# A nanobody against the strand and helix surface of a thioredoxin

A leucine in a strand of the target, a thioredoxin from Cytophagales, marked the centre of the site by pairing its backbone with that of the nanobody's CDR3 loop. All structures and binding outcomes here came from computation, and none was measured.

Target sequence: MPKKNPKEIITKGLDAVLVDFRADWCGPCQTMDPIIEEVLDGLGGKIKLLKLNIDKHPQMAQQFAVRSIPHYILFKKGKILWRKGGILPKRELEKALKGFV

Starting nanobody: QVQLVESGGGSVQAGGSLRLSCAASGTTDLINLMGWFRQAPGKEREGVAALNVGSGRTYYADSVKGRFTVSLDNAKNTVYLQMNSLKPEDTALYYCAASFFLSGNTLAPSLYDYWGQGTQVTVSA

Structure prediction before any mutation:
């Protein structure tokens, strides 16, 4: 079984990974949860979702310059393909992610 | 790293019940999905049940729906599989598995990167 920390998961996976930078106290993050899951289901599971708690992983938030939450970054093979801070409507999220599947 | 240790397996007669436990340790804060899988000799490993750690949403294979219940104790990082109304065809080696990812196919073994060593469940007629 490979040894994986969050950075390795993002940088060494072949699949596209959407990272949801969040915290337990973040209401808007929770509002986005069903929206994100629905969009990713509609993309046939081709984008995997990783929820990353910034209180437990502050160095990851710092490394990627995440200064507020929610924040979303799409990675593939360690490259940032797309990022967005704040909440967004379902249609906007669909449009942004569809081009990378 | 995540380590998973299953317990609670054993032998029961058809119609009986067992509760399996899976204790997770290591980087458990990154776990978003926990699952139970089973494999009988000569058969492919199949998904039985899964639980979204954040939302508590549960997923079940059709063959166990209504008989098995997956649940989570967050304080102990332990997931349970309550198996009721057991049948001989439920006989298998049961594995706990964990994934850092959520995806649309929660019962697919390929989604899971961390696996326990398994606990045997044997159901006699």
């Amino acid at each position: 079984m490979p040894k994986k920390n969050p950075k390795e998961i993002i940088t060494k996976g072949l699949d596209a990974v959407l990272v949801d930078f969040r915290a337990d106290w973040c209401g808007p993050c929770q509002t986005m949860d069903p929206i994100i899951e629905e969009v990713l289901d509609g993309l046939g599971g081709k984008i995997k979702l990783l929820k990353l708690n910034i209180d437990k992983h502050p160095q990851m938030a710092q490394q990627f310059a995440v200064r507020s939450i929610p924040h979303y970054i799409l990675f593939k093979k360690g490259k940032i393909l797309w990022r967005k801070g704040g909440i967004l409507p379902k249609r906007e999220l669909e449009k942004a992610l569809k081009g990378f599947v | 790293q995540v380590q998973l240790v299953e317990s609670g397996g054993g032998s029961v007669q058809a119609g009986g019940s067992l509760r399996l436990s899976c204790a997770a340790s290591g980087t458990t804060d990154l776990i978003n999905l926990m699952g139970w899988f089973r494999q009988a000799p000569g058969k492919e490993r199949e998904g039985v049940a899964a639980l979204n750690v954040g939302s508590g949403r549960t997923y079940y294979a059709d063959s166990v729906k209504g008989r098995f219940t997956v649940s989570l104790d967050n304080a102990k990082n332990t997931v349970y599989l309550q198996m009721n109304s057991l049948k001989p065809e439920d006989t298998a080696l049961y594995y706990c598995a964990a994934s850092f990812f959520l995806s649309g196919n929660t019962l697919a073994p390929s989604l899971y990167d961390y696996w326990g060593q398994g606990t045997q469940v044997t159901v006699s007629a």

Numbering is sequential along each chain and follows no antibody scheme. In the starting model, binder L102 made that backbone hydrogen bond with target L49, while binder F100 and F101 lay against target I9. CDR1 reached target P6, K51, K56 and H57. Each step mutated the running best and was compared with it.

## CDR3 and its CDR2 neighbours

Step 1 made F100I, replacing a CDR3 ring that rested on target I9. The result was a large predicted gain, and the mutation was carried forward. I100 touched both I9 and L50, suggesting that a branched aliphatic chain fitted this hydrophobic patch better. Binder L102 also reached target L40, and binder R57 formed a salt bridge with target E37.

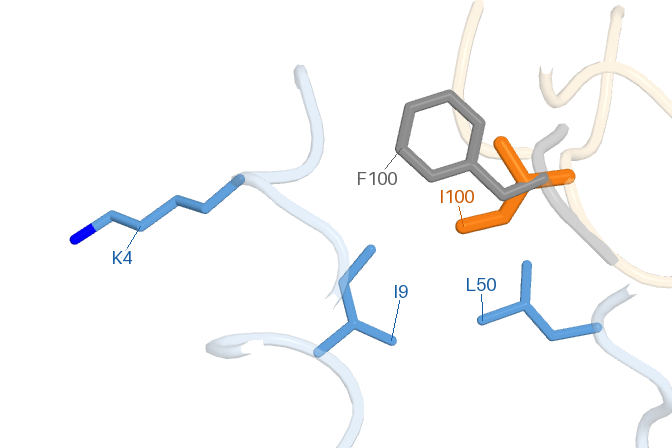
F100I beside target K4, I9 and L50, with the old side chain gray, the new one orange and target residues blue. Only one of the repeated predictions is pictured each time, with dashes for its possible hydrogen bonds; the text follows the consensus of the predictions, so the two can differ.

Step 2 paired S55G in CDR2 with Y114K in CDR3. The serine had hydrogen-bonded to target E37, and the tyrosine had lain against target P2. A large predicted loss followed. Neither replacement held a steady contact, so either lost interaction could have mattered.

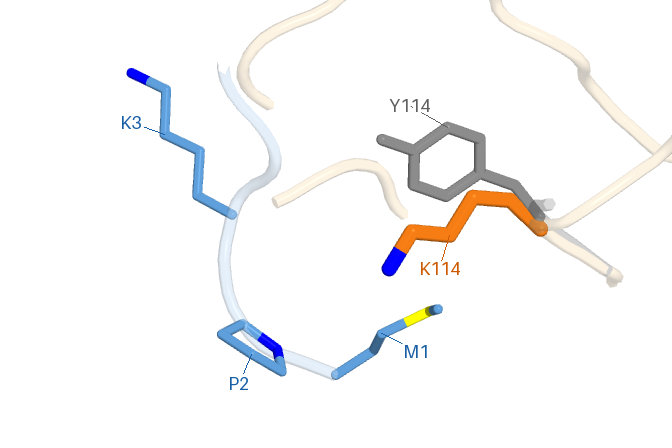
Y114K near target M1, P2 and K3.

Step 3 combined F101W, G104Y and D113Q. Binder F101 had contacted target I9, V17, K48 and L50, G104 had grazed L40, D41, G44 and G45, and D113 had formed a salt bridge with K3. The predicted loss was large. The variant could not be placed reliably on the target, possibly because the added bulk crowded CDR3.

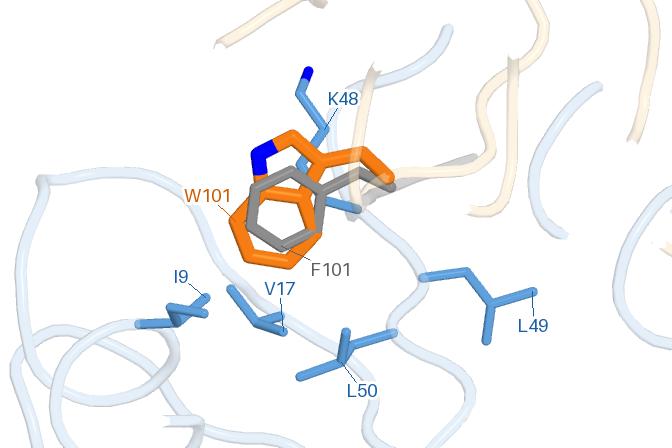
F101W with target I9, V17, K48, L49 and L50.

In step 4, L102I changed the residue that paired with target L49 and leaned on E37 and L40. This brought a large predicted loss. I102 kept the backbone bond but exchanged those helix contacts for K51. Branching close to the backbone probably suited this spot poorly.

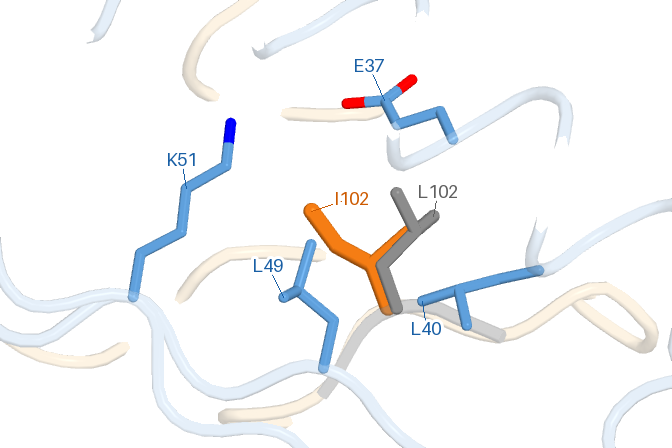
L102I among target E37, L40, L49 and K51.

Step 5 tested Y59H, at a CDR2 tyrosine that only brushed target E37. It produced a large predicted loss. H59 made no steady contact and binder L102 left target L40, but these small changes did not readily explain the result.

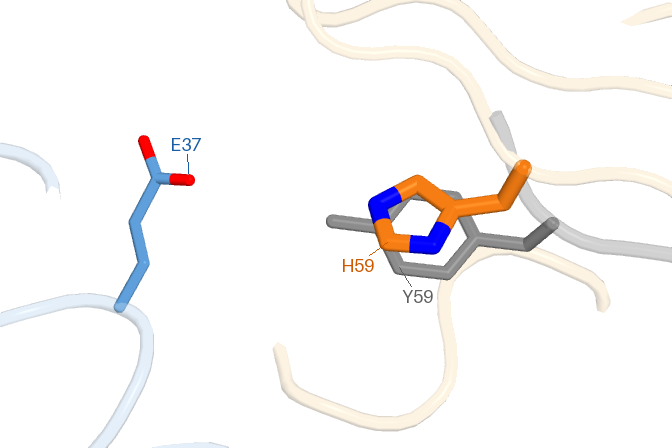
Y59H near target E37.

## The hydrophobic patch and the helix at E37

Step 6 introduced L30M, S55Q and F101W. Binder L30 in CDR1 had touched target P6 and H57, S55 had bonded to E37, and F101 had covered I9, V17, K48 and L50. Together they gave a clear predicted loss. M30 contacted P6 and L50, Q55 moved to D33, and W101 kept the phenylalanine's partners. The missing E37 bond was one possible cause, though no mutation was isolated.

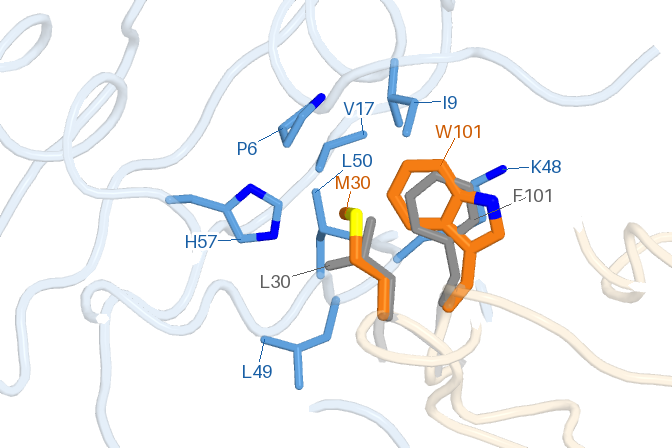
F101W and L30M with target P6, I9, V17, K48, L49, L50 and H57.

Step 7 made G104V, where the glycine had skimmed target L40, D41, G44 and G45. The predicted loss was large. V104 pressed against D41, while binder N52 and R57 lost their bonds to E37 and L102 left L40. A branched side chain may have pushed the binder off this helix.

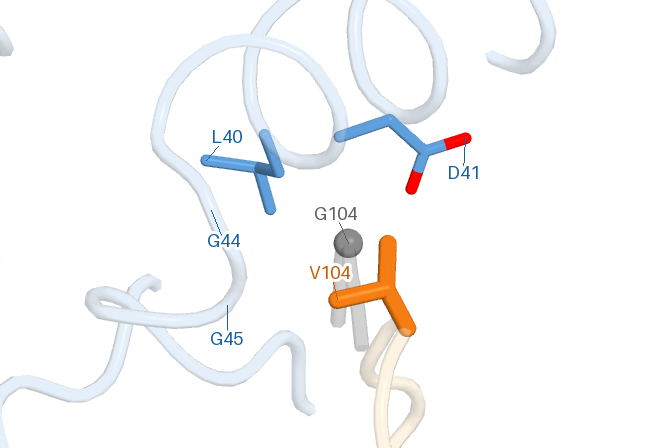
G104V facing target L40, D41, G44 and G45.

Step 8 combined N52T, S55V and Y114I. Binder N52 and S55 had both hydrogen-bonded to target E37, and Y114 had rested on P2. A clear predicted loss resulted. T52 preserved its bond, V55 made only packing contacts with D33 and E37, and I114 scarcely reached P2. Placing a nonpolar group beside acidic residues may have contributed.

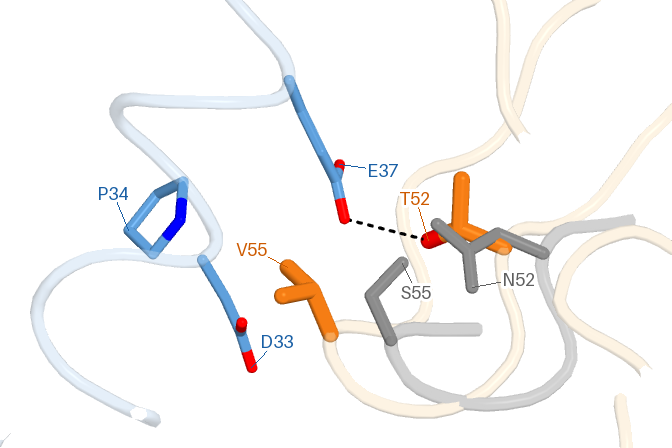
S55V and N52T beside target D33, P34 and E37.

In step 9, F101D replaced the ring lying on target I9, V17, K48 and L50. It caused a large predicted loss. No reliable binding arrangement emerged, consistent with the cost of burying a charge on a mostly hydrophobic surface.

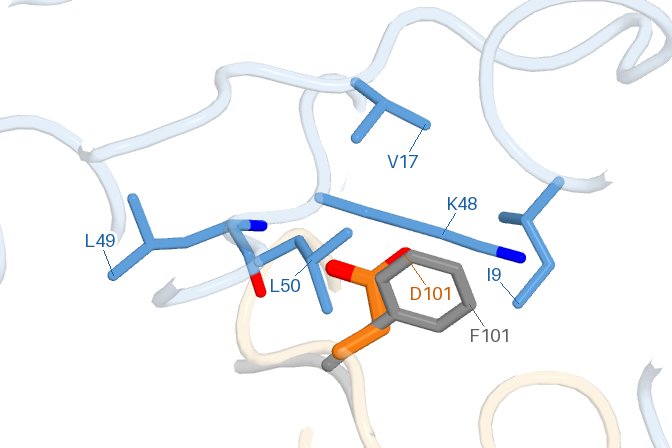
F101D, laid onto the earlier design's pose, with target I9, V17, K48, L49 and L50.

Step 10 replaced the same ring through F101L. The outcome was a large predicted loss. L101 retained target I9, K48 and L50 but missed V17, and binder L102 left L40. The smaller side chain may have filled the patch less well in this background.

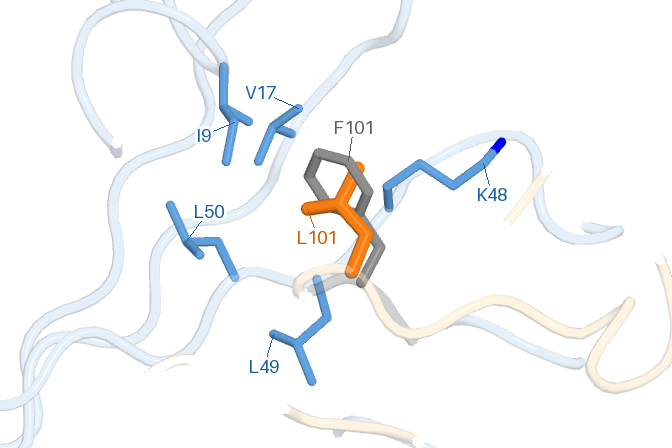
F101L against target I9, V17, K48, L49 and L50.

## The target's N-terminal region

Step 11 made D113G, at the CDR3 aspartate that formed a salt bridge with target K3. This yielded a clear predicted gain and was kept. G113 had no steady contact, and binder L30 lost target P6, so the contacts did not explain the gain. Glycine may have allowed a more favourable loop conformation.

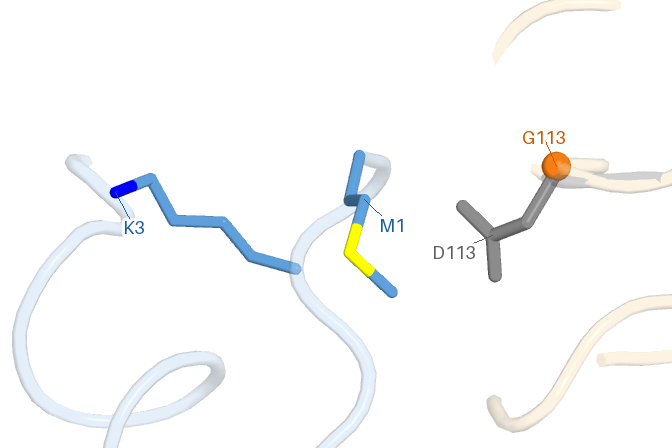
D113G near target M1 and K3.

Step 12 brought together L30M, N32S and S110A. Binder L30 had touched target H57, N32 had grazed L49 and K51, and S110 had no steady partner. The set gave a clear predicted gain and entered the running best. M30 reached P6 and L50, S32 brushed K51, and A110 made no steady contact. Methionine plausibly extended the hydrophobic packing, but it had made the same contacts in step 6 and was never tested alone.

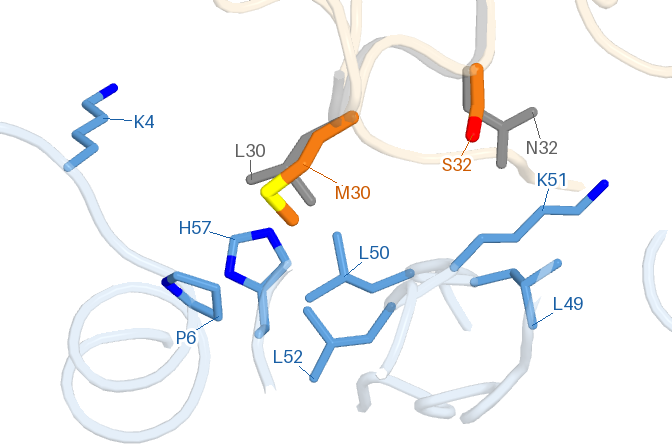
L30M and N32S with target K4, P6, L49, L50, K51, L52 and H57.

## The loop at G45 and the adjoining strand

Step 13 tested S103Y, at a CDR3 serine lightly touching target L40, G45 and I47. A large predicted loss ensued. Y103 bonded to the E37 backbone and contacted L40, D41 and L49, but binder F101 lost L50, L102 lost L40, and R57 lost E37. The ring apparently made room for itself at its neighbours' expense.

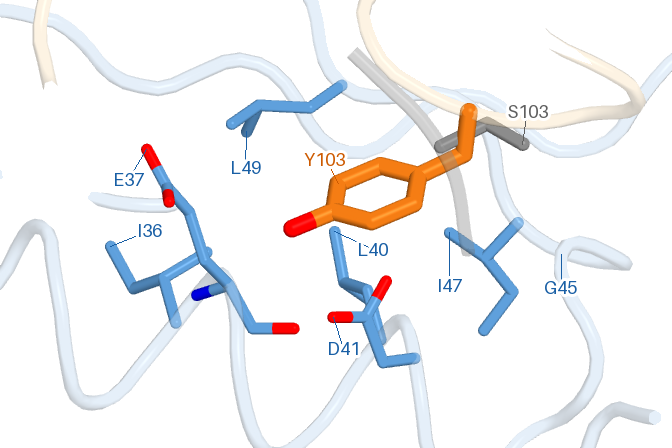
S103Y among target I36, E37, L40, D41, G45, I47 and L49.

Step 14 combined I100L, S103Q and N105K. Binder I100 had packed against target I9 and L50, while S103 and N105 had lain loosely near G45. The predicted loss was large. Q103 bonded to the G45 backbone, but L100 only grazed the patch and K105 found no steady partner. Binder R57 also lost a salt bridge to target D41, and L111 left K48. Looser packing was a likely cause, though not traceable to one mutation.

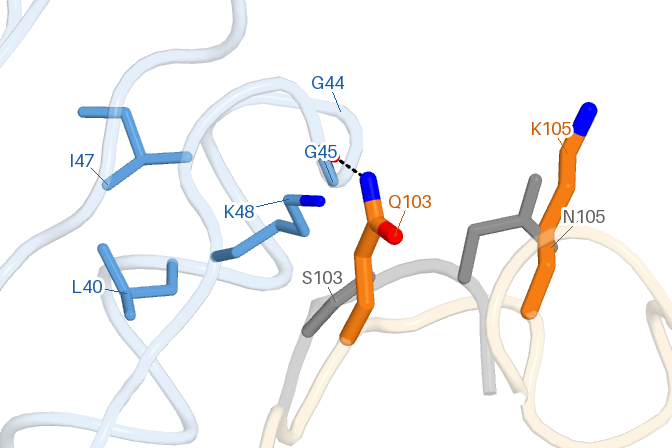
S103Q and N105K near target L40, G44, G45, I47 and K48.

Step 15 paired F101L with G104A. The phenylalanine had covered target I9, V17, K48 and L50, and the glycine had skimmed L40, D41, G44 and G45. The pair delivered a clear predicted gain and was retained. L101 again missed V17, A104 kept the glycine's light contacts, and binder I100 spread onto target K3, K4 and P6. Contacts from binder R57 to E37 and L102 to L40 disappeared, so neither seemed essential. The contrast with step 10 suggested that leucine's effect depended on A104 or the intervening mutations.

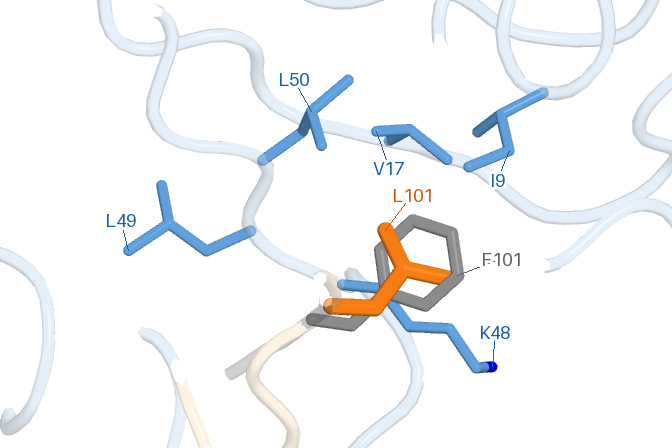
F101L with target I9, V17, K48, L49 and L50.

## The edges of the interface

Step 16 made D29Y in CDR1, where the aspartate had rested against target K56. It incurred a large predicted loss. The binder shifted, Y29 made no steady contact, and M30 left target P6 and L50. The small acid beside a lysine may have helped position CDR1.

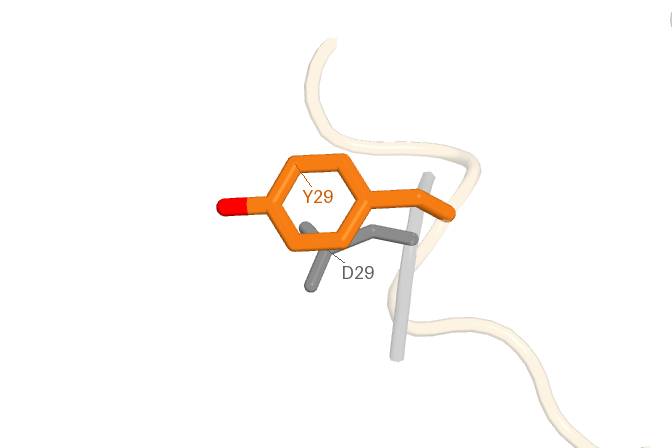
D29Y, with the old binder laid onto the new pose and no target residue close enough to draw.

Step 17 introduced R57H, L102M and L111I. Binder R57 had formed a salt bridge with target D41, L102 had packed on E37 and L49, and L111 had lain against K48. The combination led to a large predicted loss. H57 of the binder only brushed E37, M102 kept the backbone bond but lost E37, and I111 barely reached K3 and K48. Any of these weakened contacts could have contributed.

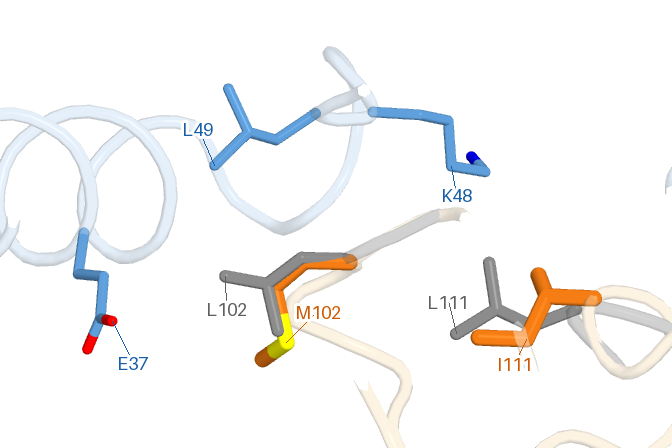
L102M and L111I beside target E37, K48 and L49.

Step 18 tested A104S, at the alanine lightly touching target L40, D41, G44 and G45. Predicted binding was essentially unchanged, and alanine stayed. S104 contacted D41 and bonded to the G45 backbone, a benefit perhaps offset by the cost of removing water from its hydroxyl.

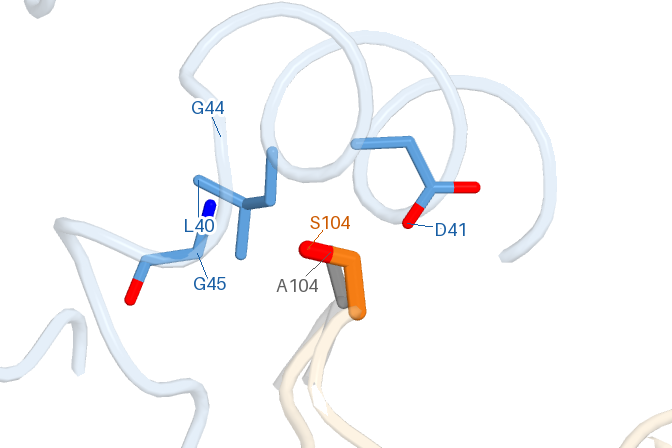
A104S facing target L40, D41, G44 and G45.

## What the target favoured

The best design came from step 15 and carried L30M, N32S, F100I, F101L, G104A, S110A and D113G. It showed a large predicted gain over the start, with a confidently modelled interface.

Final nanobody: QVQLVESGGGSVQAGGSLRLSCAASGTTDMISLMGWFRQAPGKEREGVAALNVGSGRTYYADSVKGRFTVSLDNAKNTVYLQMNSLKPEDTALYYCAASILLSANTLAPALYGYWGQGTQVTVSA

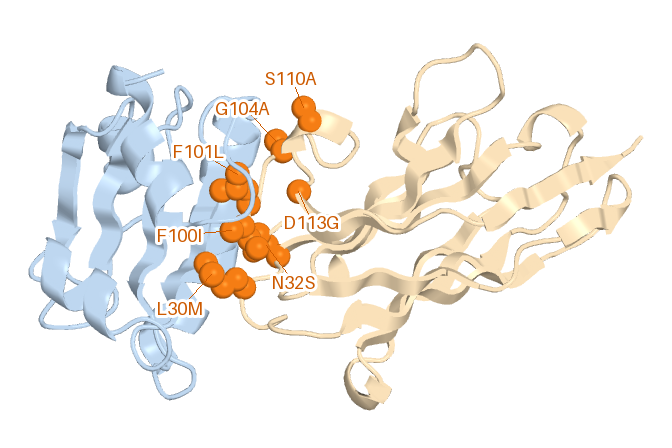
The final complex, with the target pale blue, the binder pale orange and side chains that differ from the start as orange spheres.

The predictions favoured hydrophobic side chains over target P6, I9 and L50, supplied by binder M30, I100 and L101. Isoleucine outperformed phenylalanine at 100, while the choice between phenylalanine and leucine at 101 depended on context. Leucine was preferred at 102, where the backbone paired with target L49. Small residues suited 103 and 104, and glycine was favoured over aspartate at 113.

Around this core, the favoured design kept polar binder N52 and R57 against target E37 and D41, D29 beside K56, and L111 on K48, along with S55, Y59 and Y114. The predictions argued against a charge at 101, branching near the backbone at 102 or 104, and tyrosine at 29 or 103. New hydrogen bonds brought no predicted benefit where the existing packing was disturbed.